Scientist: The target is a DUF4469 domain-containing protein from Bacteroides fragilis: MIKEKVTPHIGLVTDLTTGQIDGKITPGGMVLVTGCNIKIENGNKPVCEAIQLSHQNGEVICIDPPFEMNEPHILKFKIPDSLPTGEYTLTIKTRFAGKDKRLLTQEQTLVYMLKLIREE

The starting design is an 82-residue minibinder: QKHYEPFIFQDGEIFKVNQDGTIEDVTNDPKMKKIKKKLKKIIKKLGLPDDDFIFFGIDPKGNVIVRTPKDGKTIRFNLNAN

Where do they meet?

Colleague: On the target's strands and neighboring loops. Binder Phe55 lies across target Gly11, Leu12 and Thr34 through Cys36, while binder Phe53 meets target Cys36 and His73. The binder's N-terminal loop follows target Thr18 through Ile21. All structures and outcomes here come from computation, not experiment.

Scientist: The first round pairs I8H, in the binder's first strand, with D11W, in a loop. What happens?

Colleague: The pair is predicted to bind far worse. Binder Ile8 only grazes target His73, and Asp11 has no stable partner. The mutant cannot be placed reliably, so contacts don't explain the loss. The start remains the working design, our reference until something beats it.

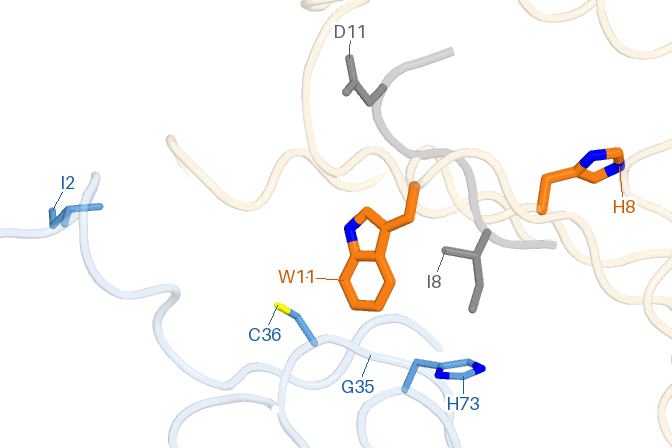
I8H and D11W, with old side chains in gray, new ones in orange, and target Ile2, Gly35, Cys36 and His73 in blue. Here and below, any dashes link polar atoms that lie close in one sampled model; a bond that most other predictions lack is treated as absent in the text.

Scientist: What about G21A, in the third strand?

Colleague: Predicted binding is about the same. The added methyl rests against target Met69, which glycine only brushes, while target His73 trades binder Phe53 for Ile23. The mutation isn't kept.

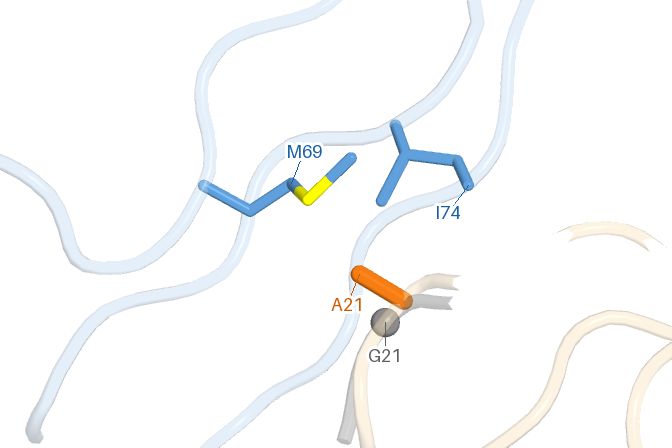
G21A beside target Met69 and Ile74.

Scientist: And D51V in a loop, with G57S in the fourth strand?

Colleague: That is computed to be unfavorable, and both are dropped. Valine cannot keep binder Asp51's salt bridge to target Lys5, and serine adds a polar group against the hydrophobic target Ile21. Either could contribute.

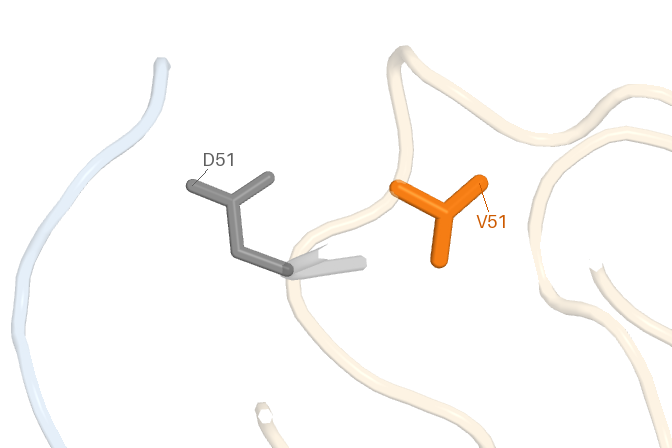
D51V, with the old binder overlaid on the new pose and no target residue near enough to draw.

Scientist: What does D11N do?

Colleague: It is computed to be neutral, so aspartate stays. Neither side chain holds a steady target contact, although elsewhere binder Arg67 leaves target Tyr112.

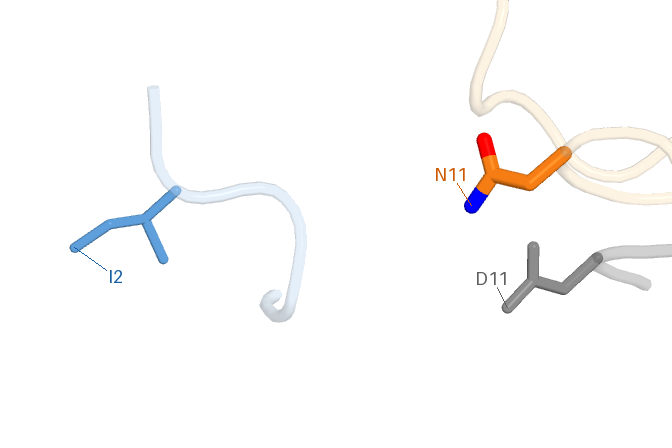
D11N near target Ile2.

Scientist: How about H3R, in the N-terminal loop?

Colleague: It is predicted to bind better and joins the working design. Histidine hydrogen-bonds to the backbone of target Thr18; arginine instead bonds to the backbones of target Leu16 and Thr17, still lying against Thr18 and Gly19. Its reach and multiple donors probably suit this loop's carbonyls. Binder Gln19 also gains contact with target Leu16.

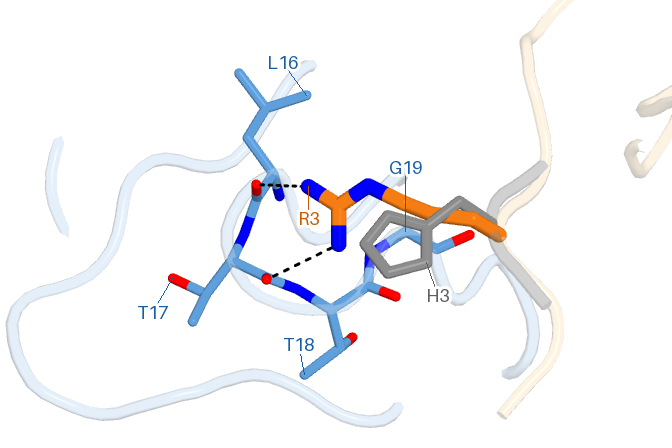
H3R with target Leu16, Thr17, Thr18 and Gly19.

Scientist: Next door is Y4I, paired with N18G in the second strand.

Colleague: Together they are computed to be strongly unfavorable and are discarded. Binder Tyr4 makes a backbone-to-backbone hydrogen bond with target Gly19 and leans on target Ile21. Isoleucine loses both, meeting target Thr14, Leu16 and Gly19 instead. Binder Lys2 and Arg3 also lose hydrogen bonds, suggesting the loop slips. Binder position 18 goes from no steady contact to grazing target Ile74, and glycine there might loosen the strand.

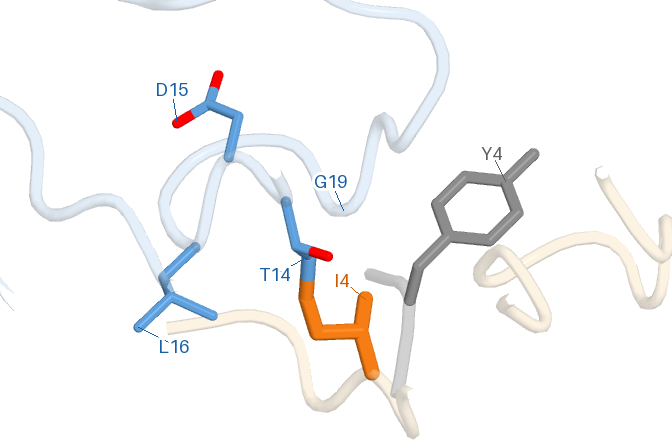
Y4I with target Thr14, Asp15, Leu16 and Gly19, the old binder overlaid on the new pose.

Scientist: What of D52A in a loop and F55M in the fourth strand?

Colleague: This design is predicted to bind much worse, so neither is kept. Alanine removes binder Asp52's salt bridge to target Lys5. Methionine retains target Gly11, Leu12 and Thr34 but loses His9 and Gly35. A flat ring probably covers this glycine-containing surface better than a flexible chain, though the two effects aren't separated.

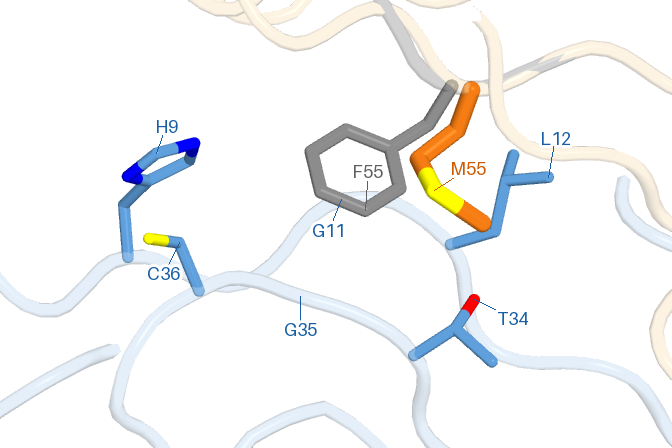
F55M with target His9, Gly11, Leu12, Thr34, Gly35 and Cys36.

Scientist: And Q1S, at the N-terminus?

Colleague: The prediction hardly moves. Glutamine just skims target Gln20 and serine has no lasting contact, so little seems at stake. Glutamine stays.

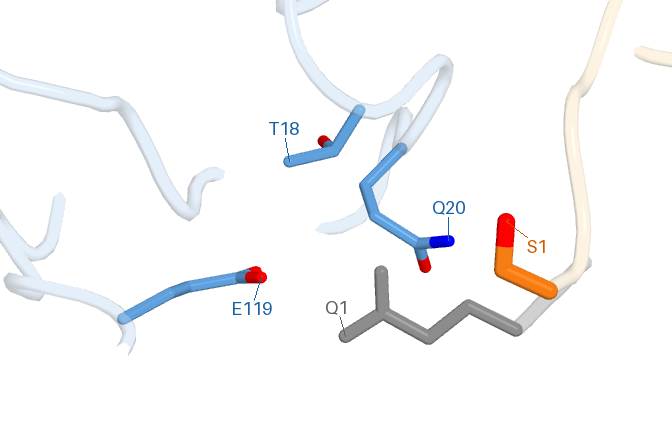
Q1S near target Thr18, Gln20 and Glu119.

Scientist: How does F56L, in the fourth strand, fare?

Colleague: It is computed to be unfavorable and is set aside. Both residues only brush target Leu12, and binder Arg67 and Pro69 even gain contacts, so the interface offers no clear explanation. The ring may support the binder's own fold.

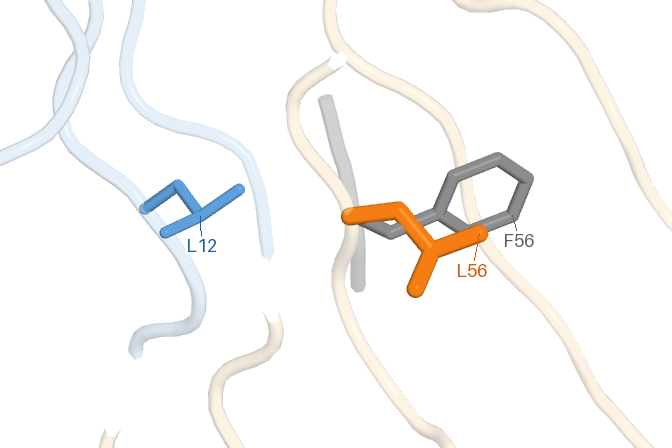
F56L beside target Leu12.

Scientist: Suppose R3I comes with V17K, in the second strand.

Colleague: Predicted binding is far worse, and both are rejected. No dependable pose emerges, so the reasons are inferred. Isoleucine's side chain cannot make binder Arg3's hydrogen bonds, and lysine brings charge where binder Val17 nestles against target Thr34 and Ile74.

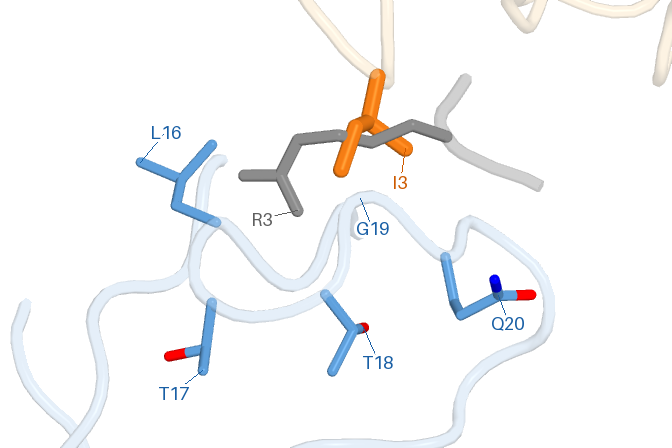
R3I with target Leu16 through Gln20.

Scientist: What about Q10A in the first strand and R67Q in the fifth?

Colleague: They are computed to make little difference and aren't adopted. Alanine gives up binder Gln10's packing and hydrogen bond with target Lys3. Binder Gln67 keeps target Leu12 but loses arginine's bond to the backbone of target Ile21. Those bonds appear dispensable.

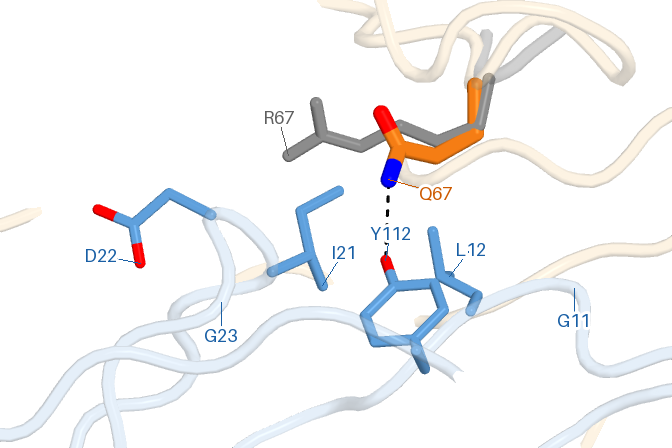
R67Q with target Gly11, Leu12, Ile21 and Tyr112.

Scientist: And Q10L with the loop mutation F53Y?

Colleague: The pair is predicted to bind about equally well, leaving the working design unchanged. Leucine loses target Lys3 and grazes Met1. Tyrosine keeps target Cys36 and His73, adding a hydrogen bond to the latter, but loses Ile2 and Lys5. Binder Asp52's salt bridge also goes, so gains and losses may cancel.

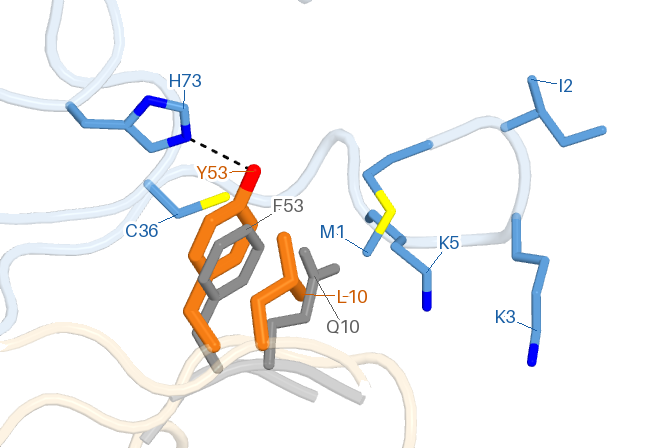
F53Y and Q10L with target Met1, Ile2, Lys3, Lys5, Cys36 and His73.

Scientist: The next round combines P6V, in the first strand, with R67K.

Colleague: That is computed to be favorable, and both carry forward. Proline makes only glancing contacts, whereas valine settles on target Leu12 and Thr34, and binder Ile8 also reaches that threonine. Lysine keeps target Leu12 without arginine's bond to target Ile21. Valine's preference for strands may help, but neither mutation is tested alone.

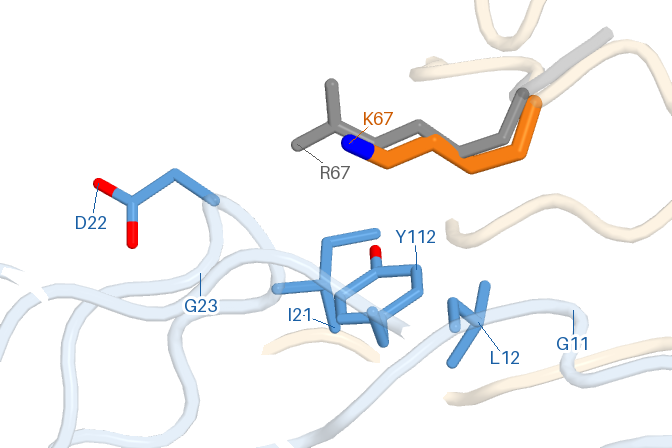
R67K with target Gly11, Leu12, Ile21 and Tyr112.

Scientist: What follows from I23L, in the third strand, plus F56Q?

Colleague: They are predicted to bind far worse and are dropped. Beforehand, binder Ile23 rests on target His73 and binder Phe56 skims target Leu12; afterward, the pose is too uncertain to read. As with F56L, losing the ring may disturb the fold, though I23L could contribute.

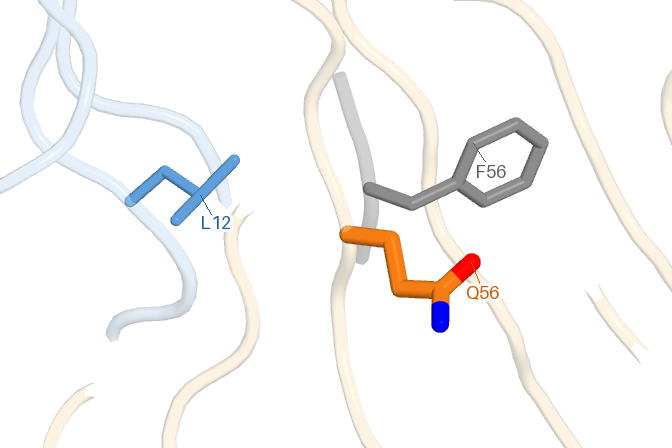
F56Q beside target Leu12.

Scientist: And D51P by itself?

Colleague: Computed binding stays level, so it isn't retained. Aspartate now only grazes target Lys5 and Val6, leaving little to lose when proline finds no steady partner.

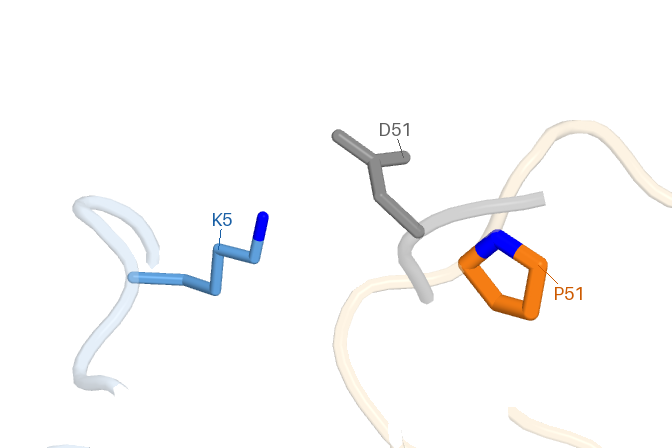
D51P near target Lys5.

Scientist: How about F15I in the second strand, with Q19P in the following loop?

Colleague: This pair is predicted to bind better and enters the working design. Isoleucine gives up phenylalanine's contact with target Met1. Proline trades packing on target Leu16 for a backbone hydrogen bond to target Lys76, also present at the start. Binder Val6 shifts from target Leu12 and Thr34 to Thr14. Proline may steady the loop, but the credit belongs to the pair.

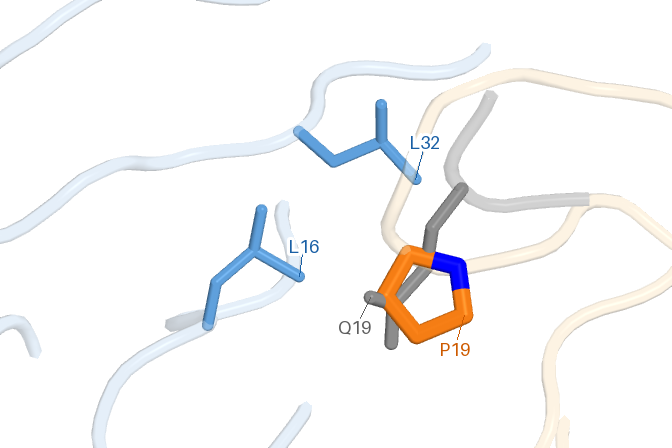
Q19P with target Leu16 and Leu32.

Scientist: What does Q1S do in this background?

Colleague: Again it is computed to be neutral and is left out. Glutamine now lies against target Gln20 while serine just brushes target Thr18, so that packing seems to matter little.

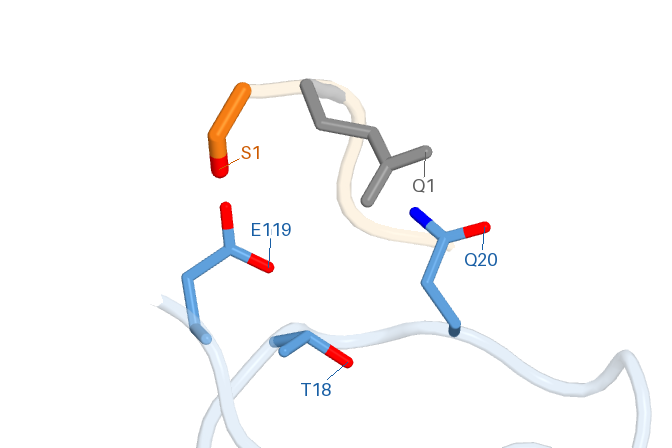
Q1S with target Thr18, Gln20 and Glu119.

Scientist: And D51S with K67L?

Colleague: The combination is computed to be unfavorable, and neither stays. Binder Asp51 now sits against target Lys3, whereas serine only grazes target Lys5. Leucine keeps binder Lys67's contact with target Leu12. Since D51P was tolerated earlier, leucine's lack of a polar tip may matter, but the cause is unresolved.

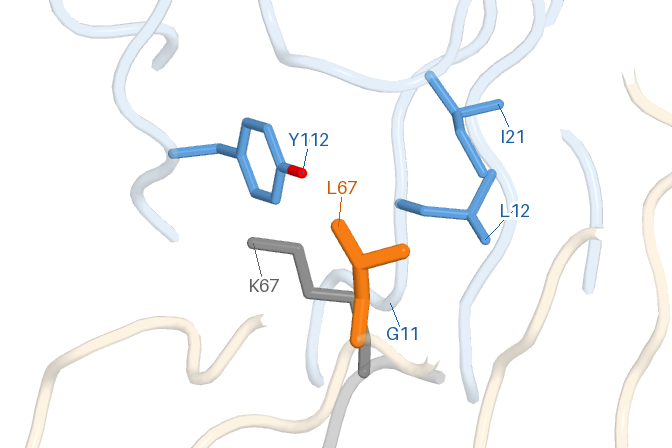
K67L with target Gly11, Leu12, Ile21 and Tyr112.

Scientist: What about Q1S with the loop mutation P69Y?

Colleague: That design is predicted to bind much worse and is discarded. Serine loosens the contact with target Gln20. Proline skims target His9, whereas tyrosine presses on target Val6 and Cys36, and the binder sits differently. With Q1S neutral alone, the bulky tyrosine or the lost proline rigidity is the likelier cause.

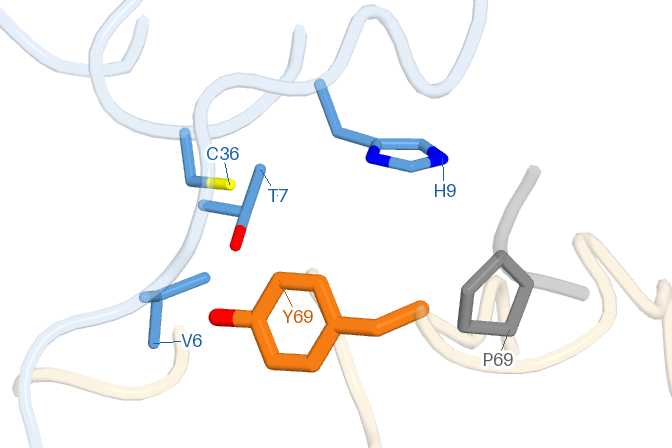
P69Y with target Val6, Thr7, His9 and Cys36.

Scientist: Which design is best overall?

Colleague: The one carrying H3R, P6V, F15I, Q19P and R67K. It has a confidently modelled interface and is predicted to bind far better than the start: QKRYEVFIFQDGEIIKVNPDGTIEDVTNDPKMKKIKKKLKKIIKKLGLPDDDFIFFGIDPKGNVIVKTPKDGKTIRFNLNAN

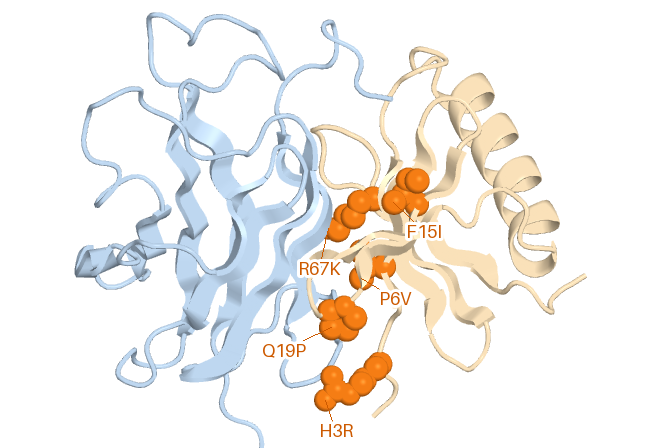
The final complex, with the target pale blue, the binder pale orange and side chains that differ from the start as orange spheres.

Scientist: So what does this target want from a binder?

Colleague: The predictions favor aromatic and hydrophobic cover for its strands: binder Phe55 over the patch around target Gly11 and Gly35, a ring at binder position 53 against target Cys36 and His73, and binder Val17 on target Thr34 and Ile74. Along target Leu16 through Ile21, they favor hydrogen bonds from binder Arg3's long side chain and the backbones of binder Lys2 and Tyr4. In the binder, Val6 with Lys67 and Ile15 with Pro19 are favored as pairs.

They argue against replacing binder Phe56, despite its slight contact, or putting tyrosine at binder position 69. From paired mutations only, they also discourage isoleucine at binder positions 3 or 4, lysine at 17 and methionine at 55.